# Fitting a minibinder to a putative pre-16S rRNA nuclease

The target, a putative pre-16S rRNA nuclease from Eubacteriales (possibly a single domain of it): MKYIGLDYGSKTVGVALSDPTGKLAHGVEIVRRENEKRLRRTCARIESIIVDSKVDEVVVGLPLNMDGSEGERAEKARAFADMIGRRTGLPIHMIDERLTTVEADEIMDANEIVDRRERKDRVDSIAAAIILQDYINSLEN

The 73-residue starting minibinder: MKKLSADEKFALKRLARNFKLIVAVYRENPSPEVFQGAYYFYGGGSKNFKDPEEVVAFMESVVKKIEKELAAQ

Predicted structure:
């Protein structure tokens, strides 16, 4: 089973893939776009990764408000996930990503990544891997 | 010492569990895919890790840091 993990952001999508064992997630790419609404090239790149890697299922982060409610970011992430699902025909799974920032911050602190710009640049790639790993681990009942 | 919310405790426990799993998978079946993922994504950006054992040591140090923080709560 091959999974892709997607961390949808305003100008970026972090991309992760599962390994050949299906047990481990790793980051692949950050797909960048010029503005929030220019999604066509971003979706085309993600679809090419899906085809080239023979992905079976799609996992997308759901950026809930800290109280668990859905806001504008969650609505946009769901719309993005729906678009990928329509274009690929693949199952879509949404993962609560409220807590992935805590994990990403701990990893960056341990790596002594203190520069604000560098932390911002890396957080999306780390988050995509965390999102996918959390989903894979949830299957290990 | 920082006091952690219940959500922060859960997230740090999850991170520690995930790193323990990655290390266990690597040690049982050392493969380029496990090394490449761990090296490039979790550790390789700001540190010049020389080999996969340095990435493993980093992950184990993160687990120990988390466990110490949780025990202090």
């Amino acid at each position: 089973m091959k999974y892709i993990g997607l961390d949808y952001g305003s100008k970026t999508v972090g991309v992760a893939l599962s390994d050949p064992t299906g047990k481990l997630a790793h980051g692949v790419e950050i797909v960048r776009r010029e503005n929030e609404k220019r999604l066509r090239r971003t979706c085309a790149r993600i679809e090419s990764i899906i085809v080239d890697s023979k992905v079976d299922e799609v996992v997308v982060g759901l950026p809930l408000n800290m109280d668990g409610s859905e806001g504008e970011r969650a609505e946009k992430a769901r719309a993005f996930a729906d678009m990928i699902g329509r274009r690929t025909g693949l199952p879509i799974h949404m993962i609560d990503e409220r807590l992935t920032t805590v994990e990403a911050d701990e990893i960056m602190d341990a790596n002594e990544i203190v520069d604000r710009r560098e932390r911002k640049d890396r957080v999306d790639s780390i988050a995509a891997a965390i999102i996918l790993q959390d989903y894979i681990n949830s299957l290990e009942n | 010492m920082k006091k952690l919310s219940a959500d922060e405790k859960f997230a740090l426990k999850r991170l520690a569990r995930n790193f323990k799993l990655i290390v266990a998978v690597y040690r049982e079946n050392p493969s380029p895919e496990v090394f490449q993922g761990a090296y490039y994504f979790y550790g390789g950006g700001s540190k010049n890790f020389k080999d996969p054992e340095e990435v493993v040591a980093f992950m184990e140090s993160v687990v120990k840091k988390i466990e110490k923080e949780l025990a202090a709560q």

The target site had an acidic side, formed by helical residues Glu103, Glu106 and Asp134, beside greasy ones such as Val102, Ile107, Ile126 and Ile130. A strand from Ala25 to Gly27 and a loop carrying Asp19, Pro20 and Leu24 bordered it. The binder approached with three helices.

A script chose the mutations, always applying them to the best binder design so far. All structures and binding verdicts here are predictions, with no experiments behind them.

## Round 1

Arg14→Met and Lys47→Glu made the design far less likely to bind, by the model. Arg14, in the binder's first helix, had formed salt bridges with the target's Glu103 and Asp134, while Lys47, in a loop, had rested against target Asn111. The variant could not be placed reliably. Removing positive charge near an acidic surface was a plausible cause.

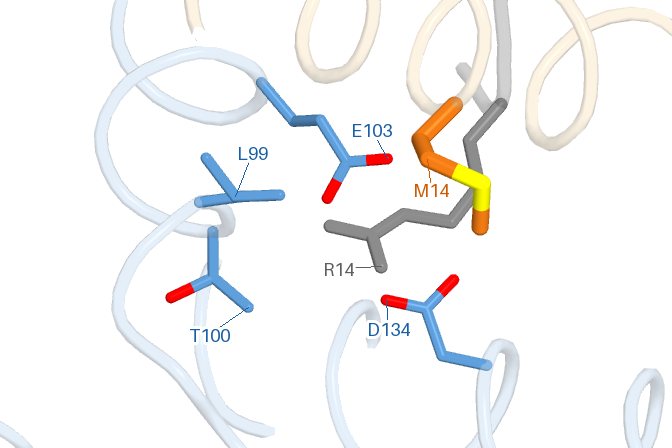
Arg14→Met overlaid on the earlier pose near target Glu103 and Asp134, with the old side chain gray, the new one orange and target residues blue. In every panel, a dashed line is a polar contact in that particular model; the discussion ignores those that don't recur across predictions.

## Round 2

With Arg14→Tyr and Tyr40→Leu, predicted affinity decreased sharply. No dependable binding arrangement emerged. Tyr40, in the binder's second helix, had held no lasting contact, so suspicion fell on position 14, where tyrosine could not replace arginine's salt bridges.

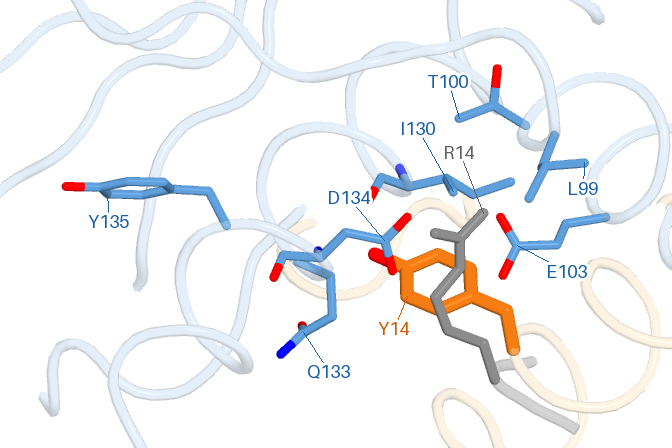
Arg14→Tyr overlaid on the earlier pose near target Glu103, Ile130 and Asp134.

## Round 3

Leu15→Asn with Lys65→His was strongly disfavored by the calculation. The binder's Leu15 had lain against target Glu103, Glu106 and Ile107, and Lys65, in the third helix, had paired with Glu106. The model found no convincing placement, perhaps because polar asparagine replaced a greasy contact while mostly neutral histidine gave up a charge.

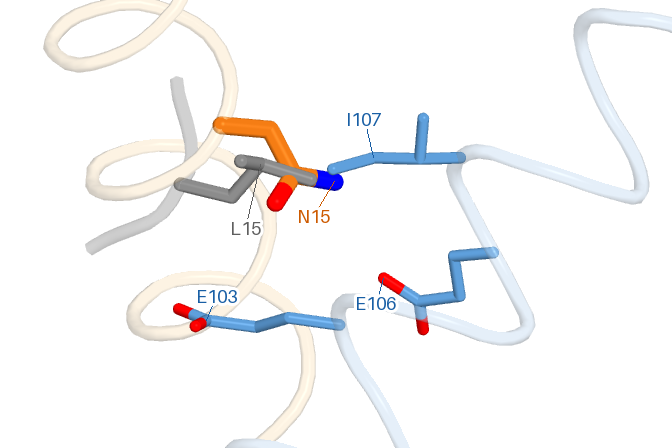
Leu15→Asn beside target Glu103, Glu106 and Ile107.

## Round 4

Ala11→Asn and Asn18→Gln, both in the first helix, gave a poorer predicted binder. Alanine had sat against target Val102, which asparagine only grazed. Asn18 had hydrogen-bonded to target Asp134 and Asn137, whereas the longer glutamine bonded to Gln133. The binder shifted, gaining contacts on the target's Leu24 loop but losing some with Leu99, Glu106 and Asp134.

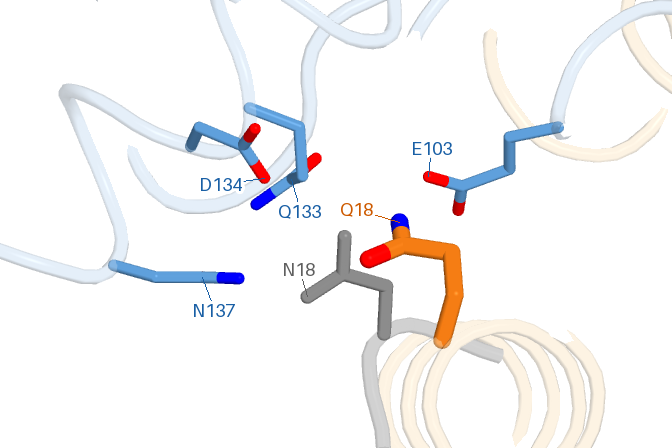
Asn18→Gln near target Gln133, Asp134 and Asn137.

## Round 5

Predicted affinity was much lower with Ala11→Leu and Arg17→Val. The complex became too uncertain to interpret. The binder's Arg17 had no regular partner, but Ala11 lay directly against target Val102, where leucine may have been too bulky.

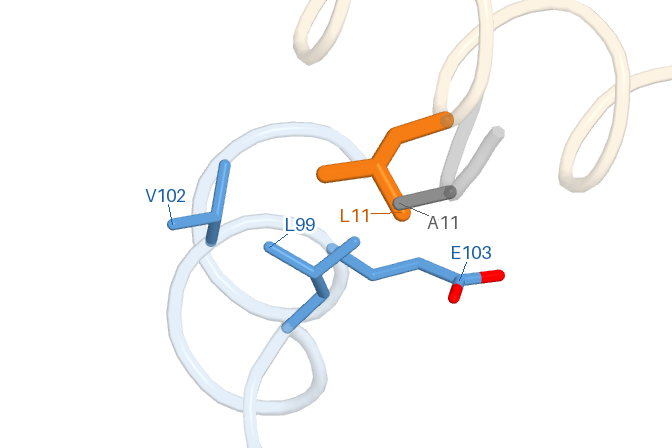
Ala11→Leu facing target Leu99, Val102 and Glu103.

## Round 6

Leu12→Lys and Arg14→Lys increased predicted affinity, and both were carried forward. In the first helix, Leu12 had touched target Val102 and Glu106. Lysine still leaned on Glu106 and added a salt bridge to it, a natural match for this acidic side. Lys14 preserved the bridges to target Glu103 and Asp134. Elsewhere, the binder's Leu21 met target Leu24, while its Asn18 lost the hydrogen bond to Asp134.

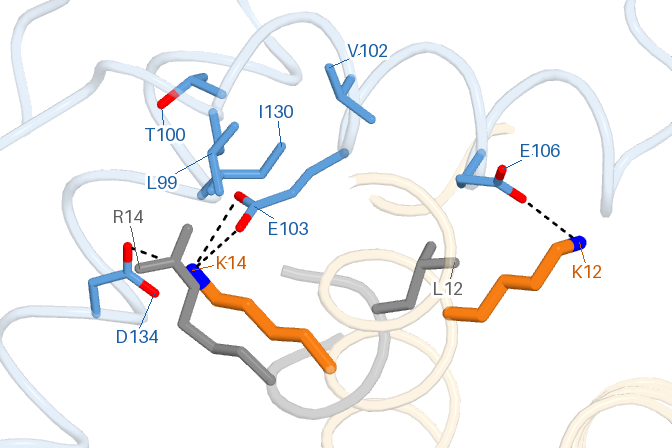
Leu12→Lys and Arg14→Lys with target Glu103, Glu106 and Asp134.

## Round 7

The trio Ala11→Leu, Leu15→Phe and Phe58→Leu produced a much poorer predicted binder. The binder's Ala11 had contacted target Val102 and Glu103, Leu15 had covered Glu106 and Ile107, and Phe58, in the third helix, had met Asn111. No trustworthy arrangement remained. Enlarging neighboring side chains on the first helix may have crowded the interface.

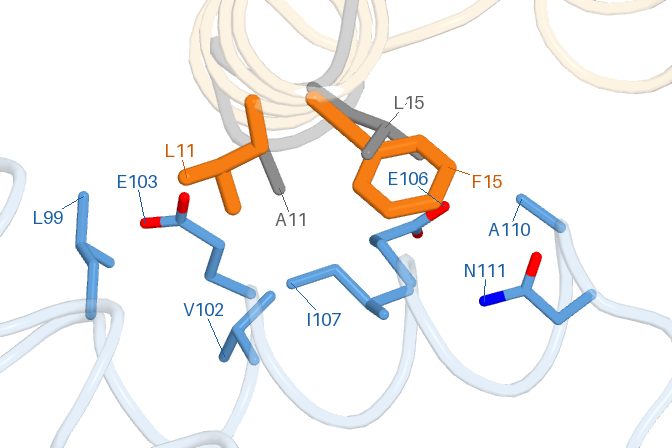
Ala11→Leu and Leu15→Phe opposite target Val102, Glu103, Glu106 and Ile107.

## Round 8

Lys14→Arg, Leu21→Trp and Val34→Tyr lowered predicted affinity. Arginine kept the salt bridges. Trp21 left target Leu24 for Lys23, Asn137 and Glu140. In the second helix, Val34 had touched target Asp19 and Pro20; tyrosine reached further, hydrogen-bonding to the backbone of Ala25. Despite these additions, the binder moved and its Lys12 no longer lay against target Glu106, suggesting that the larger rings disturbed the fit.

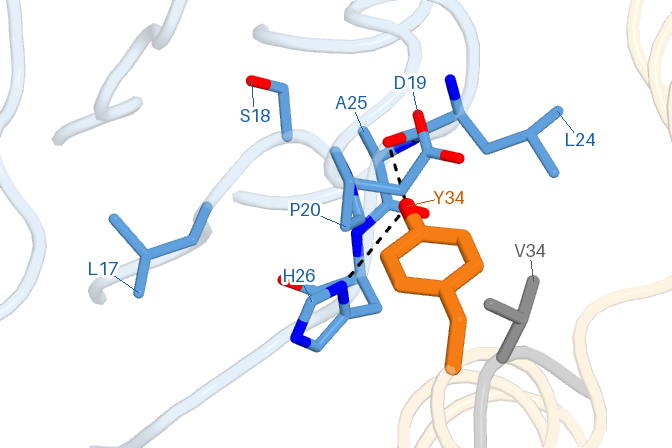
Val34→Tyr among target Asp19, Leu24, Ala25 and His26.

## Round 9

The calculation disfavored Gly37→Val with Ser46→Leu. In the second helix, valine turned a glancing contact with target His26 into a firmer one. The binder's loop residue Ser46 had brushed target Glu118 and Arg122, but leucine found no consistent partner, and may have been ill suited to those charged surroundings.

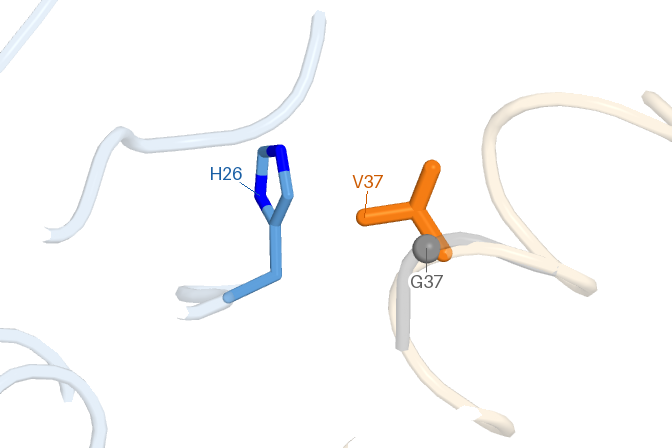
Gly37→Val next to target His26.

## Round 10

After Glu8→Asp and Asn29→Asp, the design was less likely to bind, by the model. Glu8, in the first helix, had only skimmed target Glu106, but aspartate put its negative charge close by, probably causing repulsion. The binder's loop position 29 grazed target Thr21 both before and after.

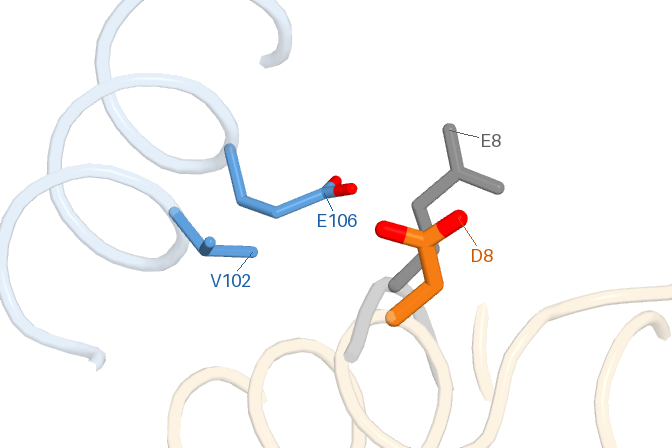
Glu8→Asp near target Val102 and Glu106.

## Round 11

Predicted affinity decreased steeply with Ala11→Arg, Lys14→Tyr and Asn29→Phe. The model could not settle on a complex. Arginine brought bulk to alanine's spot against target Val102 and Glu103, and tyrosine removed the charge that paired with Glu103 and Asp134. Either could have mattered more than the faint contact between binder Asn29 and target Thr21.

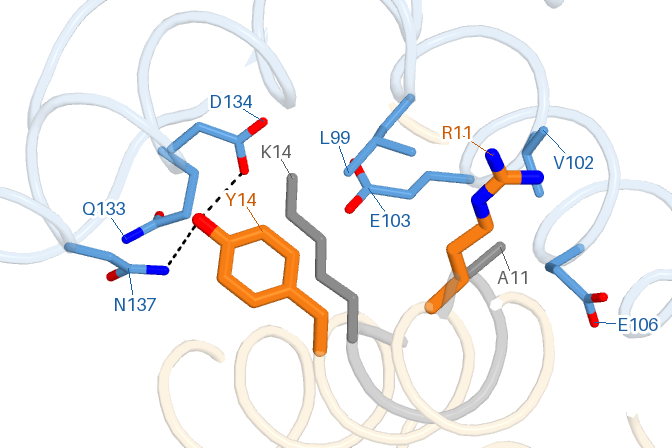
Ala11→Arg and Lys14→Tyr near target Val102, Glu103 and Asp134.

## Round 12

Asp7→Thr, Phe10→Trp and Val34→Glu made a poorer predicted binder. Both first-helix replacements kept their predecessors' contact with target Leu99. Glu34 still touched target Pro20, but set a negative charge beside Asp19, where valine had been neutral. That repulsion was a likely culprit, and the binder's Leu21 also lost touch with target Leu24.

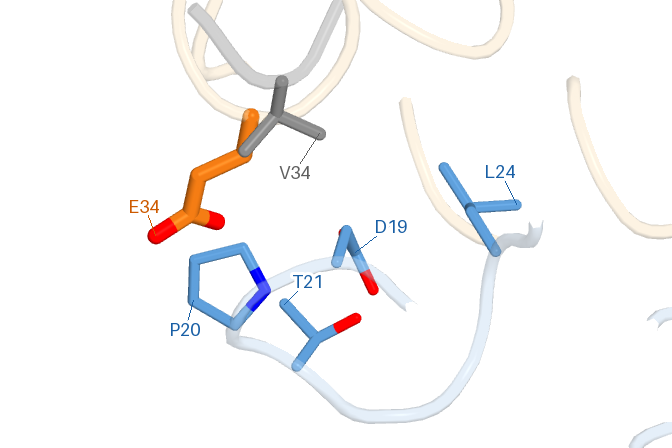
Val34→Glu beside target Asp19 and Pro20.

## Round 13

Asn29→His, Tyr40→Phe and Phe58→His were favored by the calculation, and all three were kept. His29 settled against target Thr21, which asparagine had only brushed. His58 hydrogen-bonded to target Asn111, offering that amide a polar partner that phenylalanine could not. The binder's Tyr40 had skimmed target Gly27 and Phe40 had no stable contact, so the contacts did not explain its role.

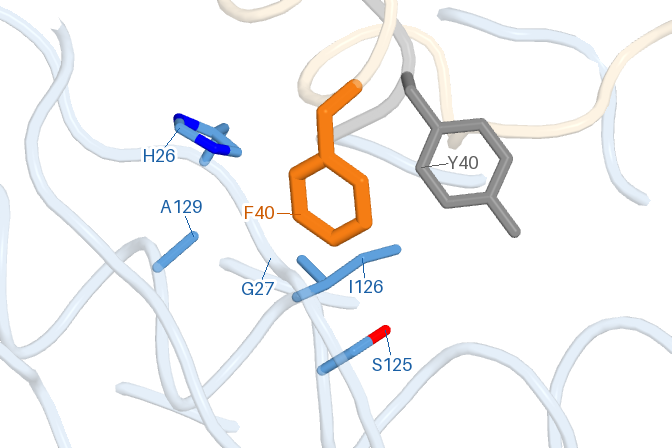
Tyr40→Phe near target His26, Gly27, Ser125, Ile126 and Ala129.

## Round 14

With Asn18→Leu and Phe41→Trp, predicted affinity increased greatly, making this the best design so far. Leu18 traded asparagine's hydrogen bond to target Asn137 for packing against Gln133. By this stage Phe41, in the second helix, had offered only a backbone hydrogen bond to target Asn111. Tryptophan kept it, bonded to the backbone of target Ala25, and nestled against Ala25, Ile107, Ala129, Ile130 and Gln133.

A large ring with a hydrogen-bond donor appeared to suit this mostly greasy patch, although neither mutation was tried alone.

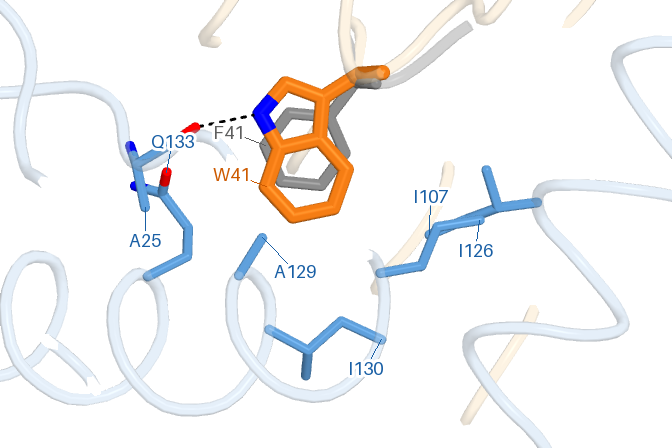
Phe41→Trp among target Ala25, Ile107, Ala129, Ile130 and Gln133.

## Round 15

Gly37→Val and Val55→Ile left predicted affinity about the same, and were not kept. Val37 leaned on target Leu24 and His26, where glycine had barely reached His26, but the binder's Val25 lost contact with target Thr21. Position 55, in the third helix, had no persistent target contact either way.

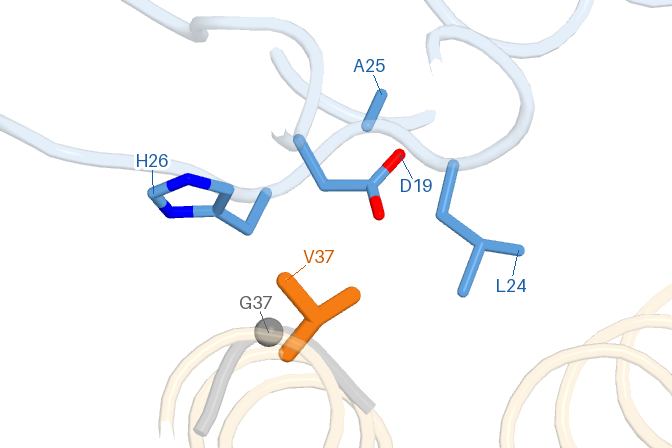
Gly37→Val near target Leu24 and His26.

## Round 16

Phe10→Val with Gly37→Val was about as likely to bind, by the model, so the best design so far stood. Val10 touched target Leu99 as phenylalanine had, and Val37 again met target Leu24 and His26. These neutral results hinted that Ser46→Leu had caused the decline in round 9, though the underlying design had since changed.

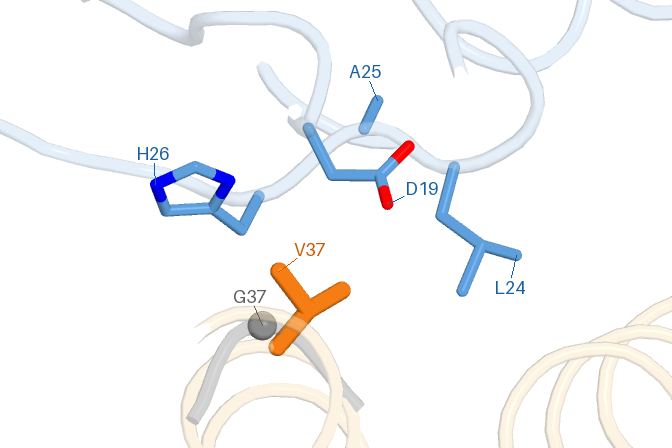
Gly37→Val alongside target Asp19, Leu24 and His26.

## What this target wants

The best design overall came from round 14: MKKLSADEKFAKKKLARLFKLIVAVYREHPSPEVFQGAYFWYGGGSKNFKDPEEVVAHMESVVKKIEKELAAQ

It carried Leu12→Lys, Arg14→Lys, Asn18→Leu, Asn29→His, Tyr40→Phe, Phe41→Trp and Phe58→His. Its predicted affinity was far higher than the starting design's, and its interface was modelled with confidence.

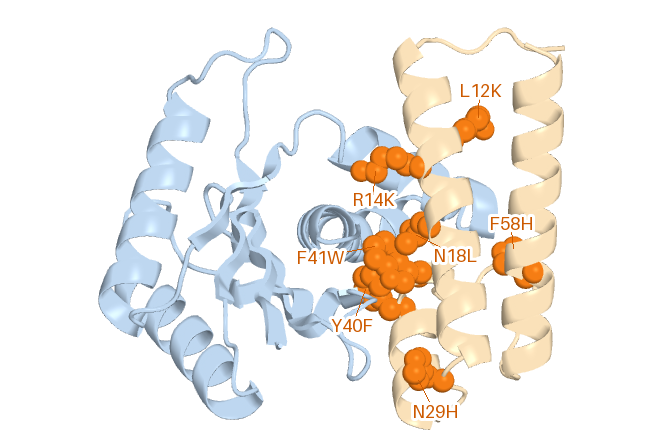
The final complex, with the target pale blue, the binder pale orange and side chains that differ from the start shown as orange spheres.

The predictions favored positive charge on the first helix: Lys12 facing target Glu106, and Lys14 bridging Glu103 and Asp134. Nearby, they favored a small Ala11 against target Val102, Leu15 on Ile107, and Leu18 on Gln133.

On the second helix they favored aromatic rings. The binder's Trp41 combined greasy packing with a hydrogen bond to target Ala25. In the final complex, its neighbor Phe40 covered target His26, Gly27, Ser125, Ile126 and Ala129, much the patch Phe41 had occupied at the start. Around the edges, the binder's Leu21, Ile22 and Val25 gathered on target Leu24, His29 met Thr21, and His58 hydrogen-bonded to Asn111.

The calculation disfavored designs that enlarged binder position 11, removed the charge at 14, or put acids near target Glu106 or Asp19. Extra contacts alone did not ensure higher predicted affinity. Since every round combined mutations, each of these preferences remains an inference.